Designing a nanobody against a DUF2815 domain-containing protein

This site on a DUF2815 domain-containing protein posed a mixed chemical problem. Exposed leucines and phenylalanines lay among lysines, arginines and acidic residues, so a binder had to cover greasy surface without stranding charges away from water or a partner. The structures below were predicted, and every change in binding was a computational model's judgement of them, not a measurement.

Target sequence: MAVNTYTIKNARLLFRNFAGEKDRFGNTARTFCVILPDDAVDDFRTEGFNIKTLKPRDDTEEPLPYIKVKVNFGGRPPKIVSIIGRTRTLLNEQTVGALDFADLERADIALRPYHGRTQAGVEFCSAYLDKGFFTIVEDELEAMYAEDADTEEVPF

Starting nanobody (VHH): EVQLVESGGGLVQPGGSLRLSCAASGFTFRPHNMGWFRQAPGQEREFVAWILGRGGRTYYSDSAKGRFTISRDNAKNTVYLQMNSLKPEDTGVYFCAKNSGRSNIFGMFESWGQGTQVTVSS

Computed backbone of the complex, before any changes:
Amino acid sequence: MAVNTYTIKNARLLFRNFAGEKDRFGNTARTFCVILPDDAVDDFRTEGFNIKTLKPRDDTEEPLPYIKVKVNFGGRPPKIVSIIGRTRTLLNEQTVGALDFADLERADIALRPYHGRTQAGVEFCSAYLDKGFFTIVEDELEAMYAEDADTEEVPF
Amino acid sequence: EVQLVESGGGLVQPGGSLRLSCAASGFTFRPHNMGWFRQAPGQEREFVAWILGRGGRTYYSDSAKGRFTISRDNAKNTVYLQMNSLKPEDTGVYFCAKNSGRSNIFGMFESWGQGTQVTVSS
């Protein structure tokens, strides 16, 4: 069976836990949430993703639909790239946690659905990160020093 | 050192009310977004309410909208969650959280308190 891949460009992220820090109840799963573009909501619902909402206090404002995304390095690990200025870094299980604290300028992600069934026979659909490109805001002071290092200190 | 200390939890009957407080210290409070999350045993941590530092806009989960109110007192570095019309499904540990990095609506919550227990039982 062909597995659909869902692309969200310029994604807005919530509740990041790329590090998979153990919580009070022992959960260590690496996760984040992503706000769905309005025009993608129906497709994601049809796939069976669990769509939740952030509801503004003011009822005249639109709710923000989102889903939880799992990041699993077992089996087929996702391709995760951080981008700071001109520098691209491939992140792995030991380094992906840096995304939790990054000031993200842009995130482009591809998600893969996983269809499963609970022990009670209830069907569910989970979203897994397939690949992601995360552009991080460059610190102005760091950018000044990095530019100097690139032009003055790198030997040829 | 960032510290978030929740209080105000307890045992209440269905239909009752509680007001949770979160005392914050160790960082500049006013520009930071603050939120409340909850978790029951065997369940994932669940978003409840969020209040922005800038503009004071608030957001709620489906289950909290209409019953819970998040607010903040910048002079006291404190966030509140007024919970009304409590139901047994509201039972869990409630955590206060501070967003990380630059202030924006969608930042990561980087710091969590130890939580306060809310139990709704007849």
């Amino acid at each position: 069976m062909a597995v659909n891949t869902y692309t969200i460009k310029n994604a807005r992220l919530l509740f990041r836990n790329f590090a998979g820090e153990k919580d009070r109840f022992g959960n260590t799963a690496r996760t984040f949430c992503v706000i769905l573009p309005d025009d993608a909501v129906d497709d994601f619902r049809t796939e069976g993703f669990n769509i939740k909402t952030l509801k503004p206090r003011d009822d005249t404002e639109e709710p923000l639909p989102y889903i939880k995304v799992k990041v699993n390095f077992g089996g087929r690990p996702p391709k995760i790239v951080s981008i700071i200025g001109r520098t691209r870094t491939l992140l792995n299980e030991q380094t992906v946690g840096a995304l939790d604290f990054a000031d993200l300028e842009r995130a482009d992600i591809a998600l893969r659905p996983y269809h499963g069934r609970t022990q009670a026979g209830v069907e569910f659909c989970s979203a897994y990160l397939d690949k992601g490109f995360f552009t991080i805001v460059e610190d102005e002071l760091e950018a000044m020093y990095a530019e100097d290092a690139d032009t003055e200190e790198v030997p040829f | 050192e960032v510290q978030l200390v929740e209080s105000g939890g307890g045992l209440v009957q269905p239909g009752g009310s509680l007001r949770l407080s979160c005392a914050a210290s160790g960082f500049t409070f006013r520009p930071h977004n603050m939120g409340w999350f909850r978790q029951a045993p065997g369940q994932e941590r669940e978003f409840v309410a969020w209040i922005l530092g800038r503009g004071g806009r608030t957001y709620y989960s489906d289950s909290a909208k209409g019953r819970f109110t998040i607010s903040r007192d910048n002079a006291k570095n404190t966030v509140y969650l007024q919970m009304n019309s409590l139901k047994p499904e509201d039972t869990g540990v409630y955590f206060c959280a501070k967003n990380s990095g630059r202030s924006n609506i969608f930042g990561m919550f980087e710091s969590w308190g130890q939580g306060t227990q809310v139990t709704v039982s007849s």

Numbering is sequential along each chain, not by an antibody scheme, and residues belong to the binder unless labelled as the target's. Each step was made from, and compared with, the best design so far, called the baseline.

1. The opening step combined p.Tyr59Phe in CDR2 with p.Ser100Leu and p.Asn104Gly in CDR3. Tyr59 had rested on target Leu54, Lys55 and Pro56, Ser100 had no steady partner, and Asn104 grazed target Asp103. The predicted effect was neutral, so the baseline stayed. Phe59 kept target Leu54 and Pro56 and reached target Val154, suggesting that the hydroxyl was dispensable. Leu100 and Gly104 made little or no contact.

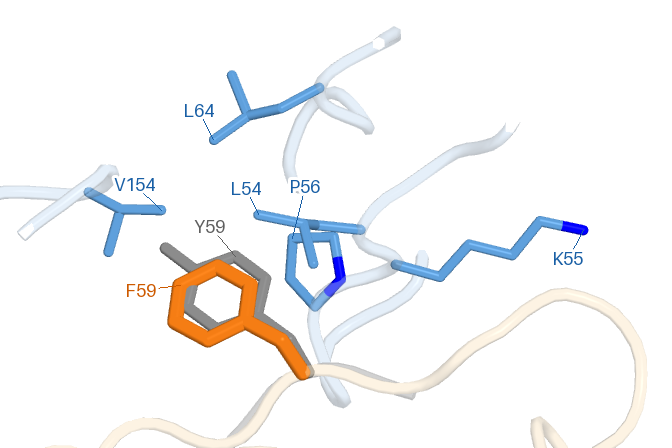
The p.Tyr59Phe edit, with the old side chain gray, the new one orange, and target Leu54, Lys55, Pro56 and Val154 blue. Dashes in these pictures mark polar contacts in a single prediction; the text follows the consensus of the predictions, so the two can differ.

2. Next came p.Leu52Ser in CDR2, with p.Ile105Asn and p.Met108Ser in CDR3. Of the old residues, only Met108 had steady contacts, against target Arg16, Asp100 and Phe101. The modelled interface improved, and all three edits were kept. Ser52 hydrogen-bonded to target Glu152, Asn105 to target Arg16, and Ser108 to the backbone of target Asp100. Trading greasy side chains for hydrogen-bonding ones probably suited these charged surroundings, though no single edit could be credited.

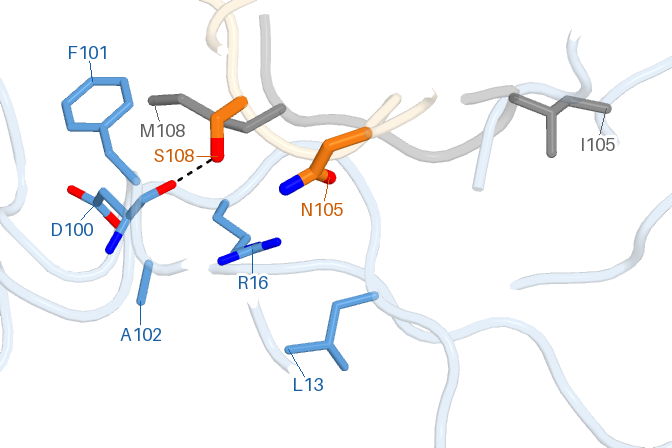
The p.Met108Ser and p.Ile105Asn edits with target Arg16, Asp100 and Phe101.

3. The edits p.Asn105Gln, p.Phe106Asn and p.Gly107Arg rewrote a stretch of CDR3. Asn105 had bonded to target Arg16, Phe106 had covered target Leu14, Phe15, Leu54 and Pro155, and Gly107 had paired its backbone with target Phe15 and Arg16. The predicted effect was strongly negative. Asn106 found hydrogen bonds to target Leu13 and Arg16, but Gln105 lost contact and Arg107 only brushed target Phe15. Losing either the aromatic ring or glycine's close backbone approach could have been responsible.

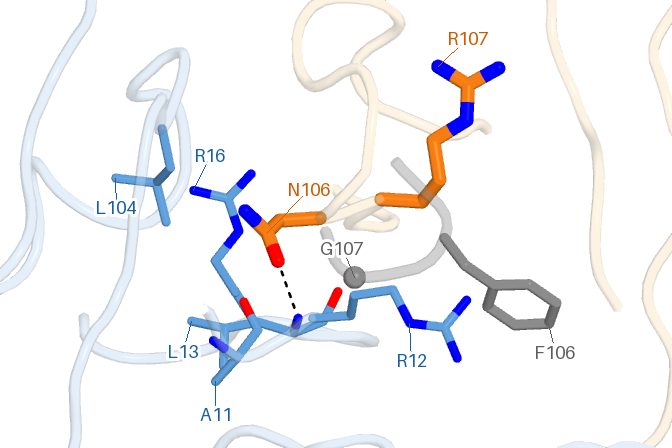
The p.Phe106Asn and p.Gly107Arg edits near target Arg12, Leu13 and Arg16, with the old binder laid onto the new pose.

4. In CDR3, p.Asn104Ile alone replaced a residue whose backbone had hydrogen-bonded to that of target Phe156. The modelled interface deteriorated sharply. Ile104 merely skimmed target Leu14 and Pro155, and CDR2 lost contacts with target Glu152. Asparagine and glycine, the latter tolerated in step 1, adopt backbone angles that are difficult for β-branched isoleucine, so loop shape was a plausible cause.

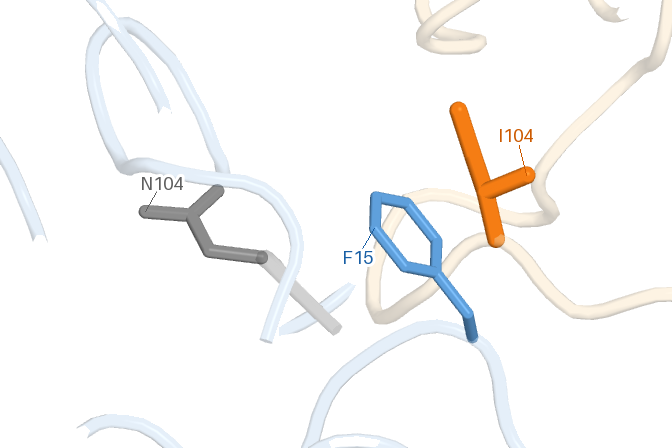
The p.Asn104Ile edit and target Phe15, with the old binder laid onto the new pose.

5. This step joined p.Arg57Gln in CDR2 to p.Asn105Thr and p.Phe109Leu in CDR3. Binder Arg57 had formed a salt bridge with target Glu61 and lain along the target's C-terminal tail, while Asn105 bonded to target Arg16 and Phe109 leaned on target Phe15. Together they had a negative predicted effect. Gln57 held no steady contact, and Thr105 and Leu109 made only glancing ones. Each edit weakened a contact, so the cost may have been shared.

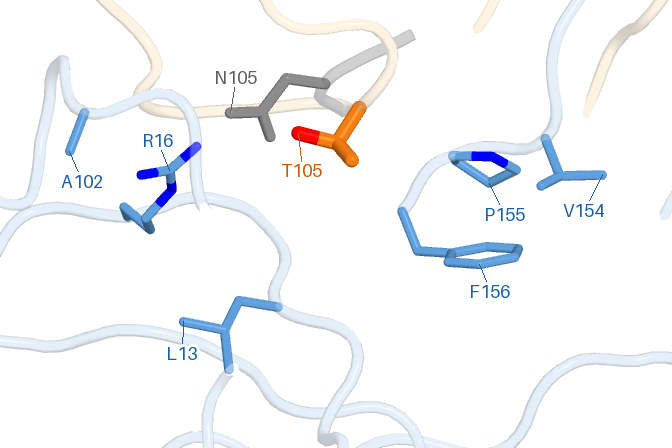
The p.Asn105Thr edit with target Leu13, Arg16 and Pro155.

6. The pair p.Arg57Thr and p.Phe106Ile changed the CDR2 partner of target Glu61 and the CDR3 ring covering target Leu14, Phe15 and Leu54. A large deterioration of the modelled interface followed. Neither new residue touched the target consistently. Threonine lacked arginine's charge and reach, and isoleucine probably could not fill the space of a flat ring, but their effects were not separated.

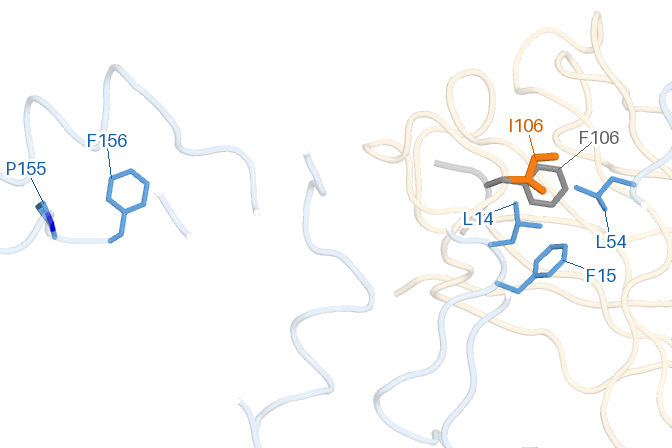
The p.Phe106Ile edit with target Leu14, Phe15, Leu54 and Pro155.

7. Within CDR3, p.Arg102Ile accompanied p.Phe106Val. Arg102 had touched target Ala146 and paired with target Glu147, while Phe106 occupied the hydrophobic patch around target Phe15. The predicted effect was severely negative. The variant could not be placed reliably on the target, so there were no new contacts to interpret. Removing a charge pair and a ring together may have left the loop poorly anchored.

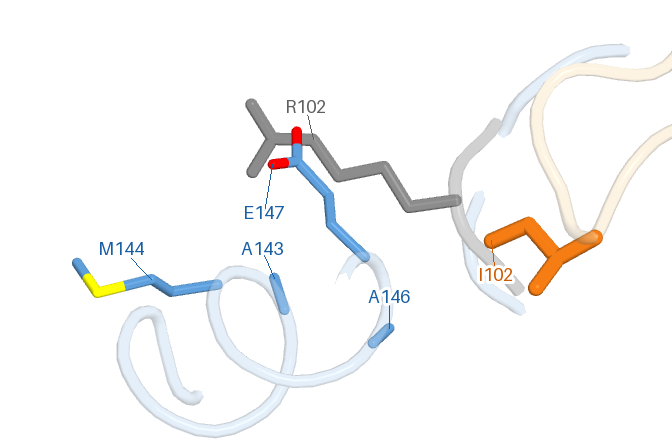
The p.Arg102Ile edit near target Ala146 and Glu147, with the variant laid onto the earlier design's pose.

8. The edits p.Thr58Asp in CDR2 and p.Ser100Val in CDR3 came together. Thr58 had shared a backbone hydrogen bond with target Arg57, and Ser100 had sat against target Phe101. The predicted effect was positive, and both entered the baseline. Asp58 kept the backbone bond while adding packing and a salt bridge with target Arg57, and Val100 stayed on target Phe101. The new charge pair, a greasier neighbour for the ring, or both could have helped.

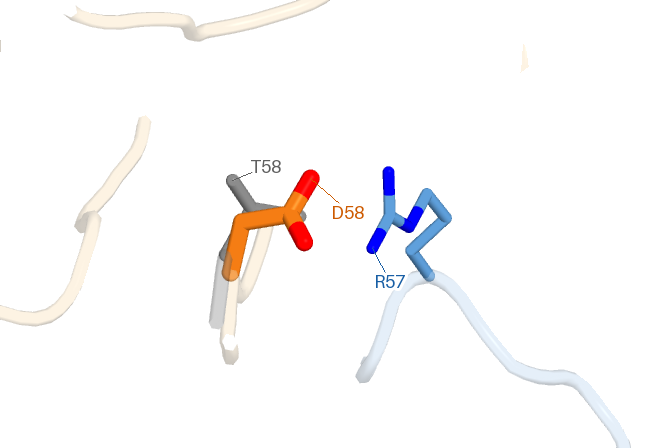
The p.Thr58Asp edit with target Arg57.

9. At the start of CDR2, p.Trp50Arg replaced an indole that had lain against target Val154 and Pro155. The modelled interface deteriorated greatly. Arg50 found no steady partner, the pose shifted, and binder Arg54 lost its salt bridge to target Asp150. Trp50 had shed target contacts in steps 1 and 2 without a net penalty, so its bulk may have mattered more for shaping the binding face than for any one contact.

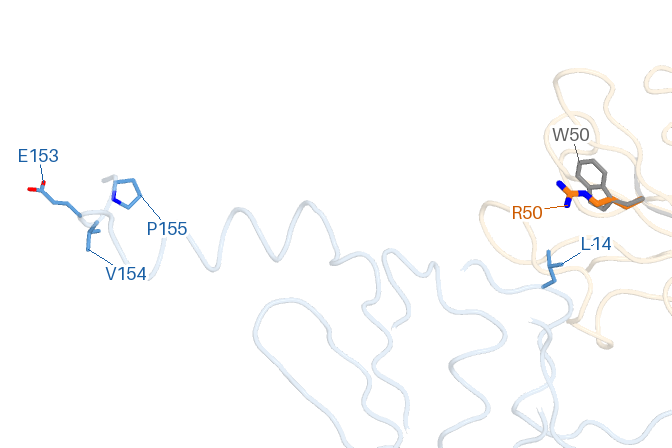
The p.Trp50Arg edit with target Leu14, Val154 and Pro155.

10. With p.Tyr59Ile, CDR2 gave up a ring that had touched target Leu54, Lys55, Pro56 and Leu64. The modelled interface was essentially unchanged, and the baseline stood. Ile59 retained target Leu54 and Pro56, as phenylalanine had, suggesting that nonpolar contact there was enough.

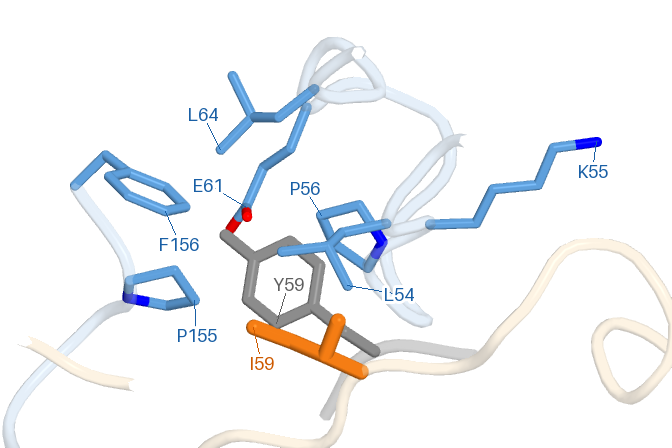
The p.Tyr59Ile edit with target Leu54, Lys55, Pro56 and Leu64.

11. At the same position, p.Tyr59Trp enlarged the ring facing target Leu54, Lys55, Pro56 and Leu64. No appreciable effect was predicted, so tyrosine remained. Trp59 kept those contacts and added target Pro155, while Gly56 lost its bond to target Glu152. The position apparently accepted hydrophobic side chains of several sizes without rewarding extra bulk.

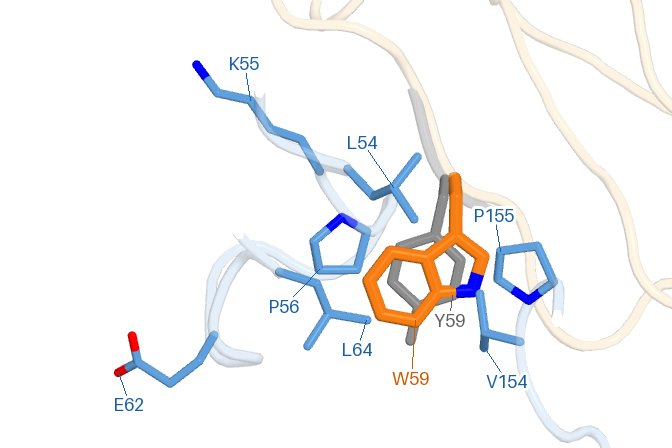
The p.Tyr59Trp edit with target Leu54, Pro56, Leu64 and Pro155.

12. This step combined p.Arg57Ser, p.Asn105Ile and p.Phe106Met. In this baseline, binder Arg57 paired with target Glu61 and touched target Val154, whereas Asn105 only grazed target Arg12, and Phe106 target Leu13 and Leu14. The modelled interface deteriorated. In a shifted pose, Met106 settled on target Phe15 and Leu54, but Ser57 and Ile105 had no steady partners. The lost salt bridge may have contributed, although it was not tested alone.

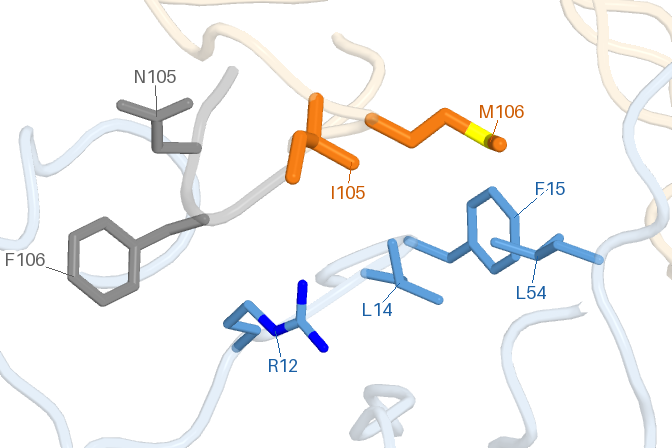
The p.Phe106Met and p.Asn105Ile edits near target Arg12, Leu14, Phe15 and Leu54, with the old binder laid onto the new pose.

13. In CDR1, p.Arg30Thr joined the CDR2 edits p.Ser52Phe and p.Asp58Trp. Arg30 had brushed target Asp150, Ser52 had bonded to target Glu152, and Asp58 had paired with target Arg57. The predicted effect was about neutral, and none was kept. The pose shifted, leaving Thr30 and Phe52 without steady contacts, while Trp58 preserved the backbone bond and packing with target Arg57. The salt bridge therefore seemed replaceable, though Trp50's return to target Leu14 and Phe15 may have compensated.

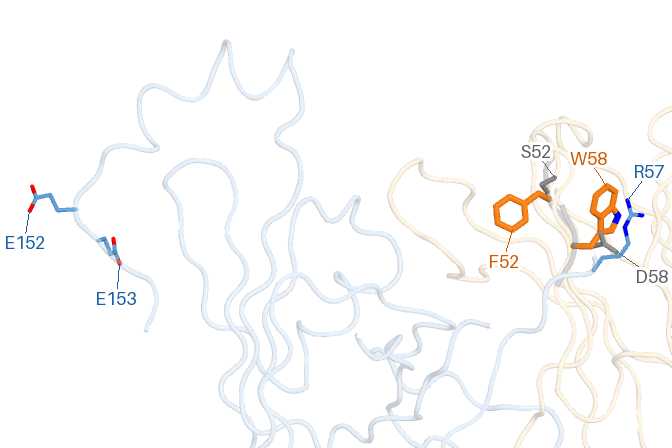
The p.Asp58Trp and p.Ser52Phe edits with target Arg57, Glu152 and Glu153.

14. Next were p.Gly56Ser in CDR2 and p.Asn104Asp and p.Phe106Asp in CDR3. The Gly56 backbone had bonded to target Glu152, Asn104 had skimmed target Val154 and Pro155, and Phe106 had lightly touched target Leu13 and Leu14. The predicted effect was negative. Asp106 formed a salt bridge with target Arg16, but the pose moved, and Ser56 and Asp104 lacked steady contacts. The new charge pair apparently could not offset the disturbance to both loops.

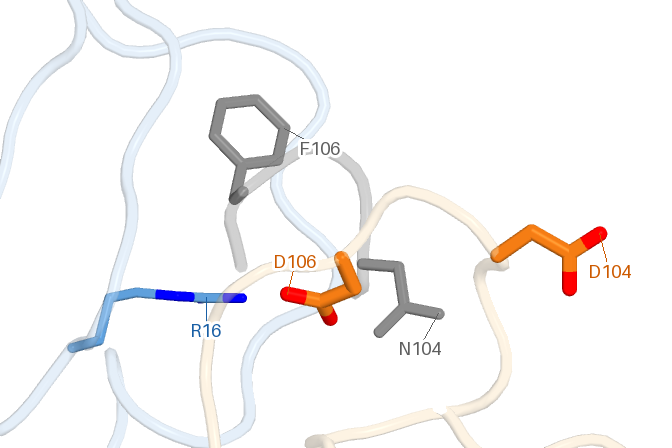
The p.Phe106Asp and p.Asn104Asp edits and target Arg16, with the old binder laid onto the new pose.

15. On its own, p.Ser52Lys replaced the CDR2 hydroxyl bonded to target Glu152. The modelled interface neither improved nor deteriorated appreciably, and serine stayed. Despite its complementary charge, Lys52 found no steady partner, and contacts with target Asp150 and Val154 disappeared elsewhere. As in step 13, these contacts with the target's tail seemed to be worth little.

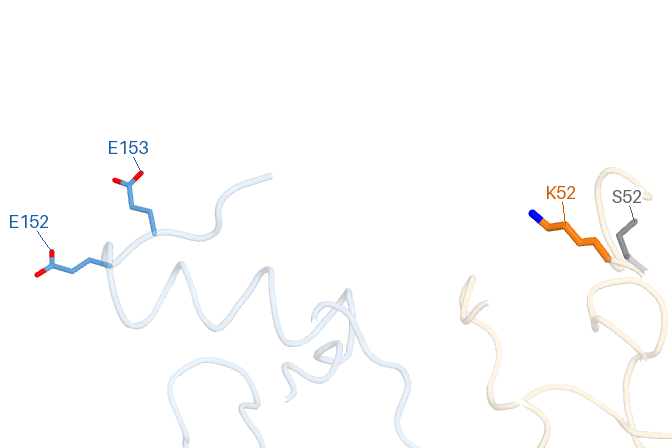
The p.Ser52Lys edit with target Glu152 and Glu153.

16. Near the end of CDR3, p.Glu110Asp shortened an acidic side chain that had rested on target Phe101. This improved the modelled interface and became the baseline. Asp110 touched the same ring, and Arg102 lost its packing against target Ala146. The contacts did not explain the gain, although a shorter side chain might have been easier to hold in place.

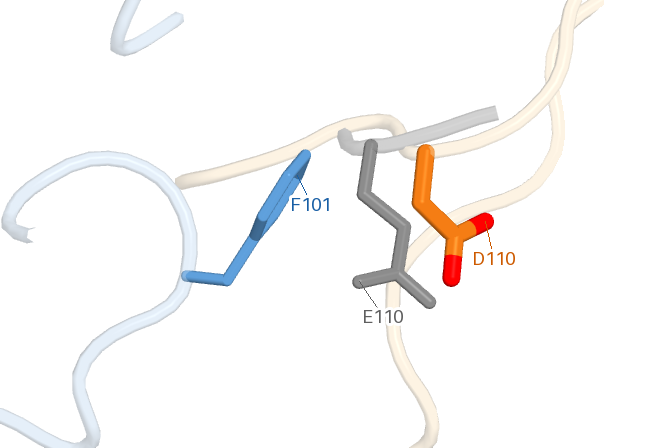
The p.Glu110Asp edit with target Phe101.

17. The reversion p.Asp58Thr came with p.Arg102Phe and p.Phe106Met. Asp58 and Arg102 had formed salt bridges with target Arg57 and Asp103 respectively, and Phe106 had just reached target Leu14. The predicted effect was strongly negative. Met106 packed against target Leu14 and Leu54 and bonded to the backbone of target Phe15, but Thr58 kept only its backbone bond and Phe102 lost contact. Giving up both charge pairs plausibly outweighed the new packing.

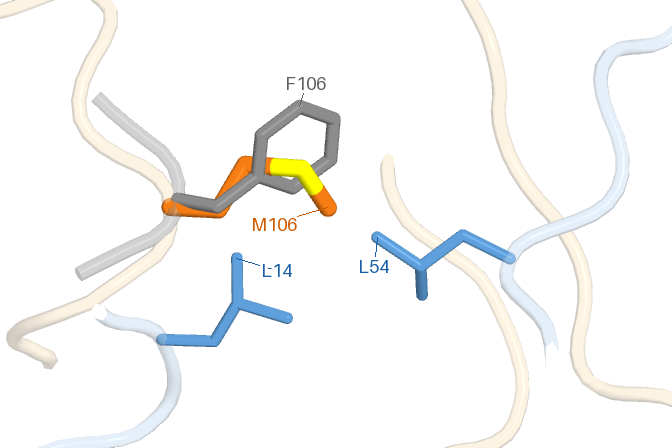
The p.Phe106Met edit with target Leu14 and Leu54.

The best design was the baseline from step 16, carrying p.Leu52Ser, p.Thr58Asp, p.Ser100Val, p.Ile105Asn, p.Met108Ser and p.Glu110Asp. Its interface was confidently predicted and, in the model, greatly improved over the start.

Final sequence: EVQLVESGGGLVQPGGSLRLSCAASGFTFRPHNMGWFRQAPGQEREFVAWISGRGGRDYYSDSAKGRFTISRDNAKNTVYLQMNSLKPEDTGVYFCAKNVGRSNNFGSFDSWGQGTQVTVSS

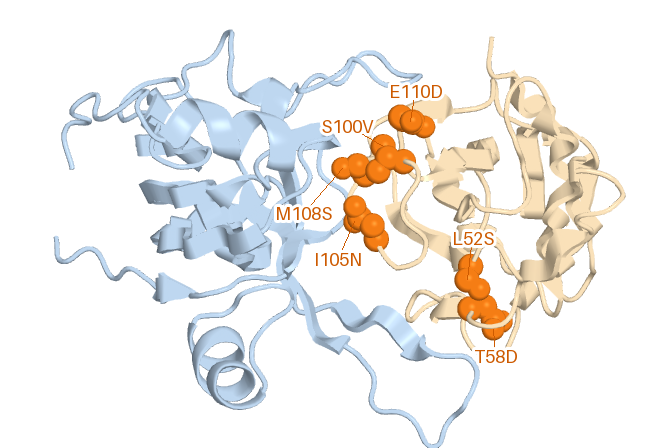
The whole final complex, with the target pale blue, the binder pale orange, and side chains that differ from the start as orange spheres.

Much of the final modelled interface rested on framework residues that were never edited, so their preferences went untested. Phe37 and Phe47 joined CDR3's Phe109 around target Phe15, and Tyr60 paired its backbone with target Lys55. Around them, Glu44, Asp62 and Lys65 formed salt bridges with target Lys68, Lys55 and Asp59 respectively.

In CDR2, the predictions favored keeping Trp50, an arginine at 57 facing target Glu61, and a hydrophobic side chain at 59 over target Leu54 and Pro56. Aspartate at 58 suited target Arg57, though tryptophan was tolerated alongside other edits. In CDR3, they favored compact residues around target Asp100 and Phe101, namely Val100, Ser108 and Asp110, of which only the last was tested alone. The preferred loop also had a polar Asn105, Arg102 opposite target Asp103, and Gly107 against the backbone of target Phe15.

The clearest things to avoid in the predictions were arginine at 50 and isoleucine at 104. Every step that replaced binder Arg57, Arg102 or Phe106 also had a negative predicted effect, always in company with other edits. That argued for keeping all three, even Phe106, whose direct contacts had faded. Contacts with the target's tail came and went, and the predictions gave little reason to pursue them at the expense of loop shape or the charge pairs bordering the hydrophobic patch.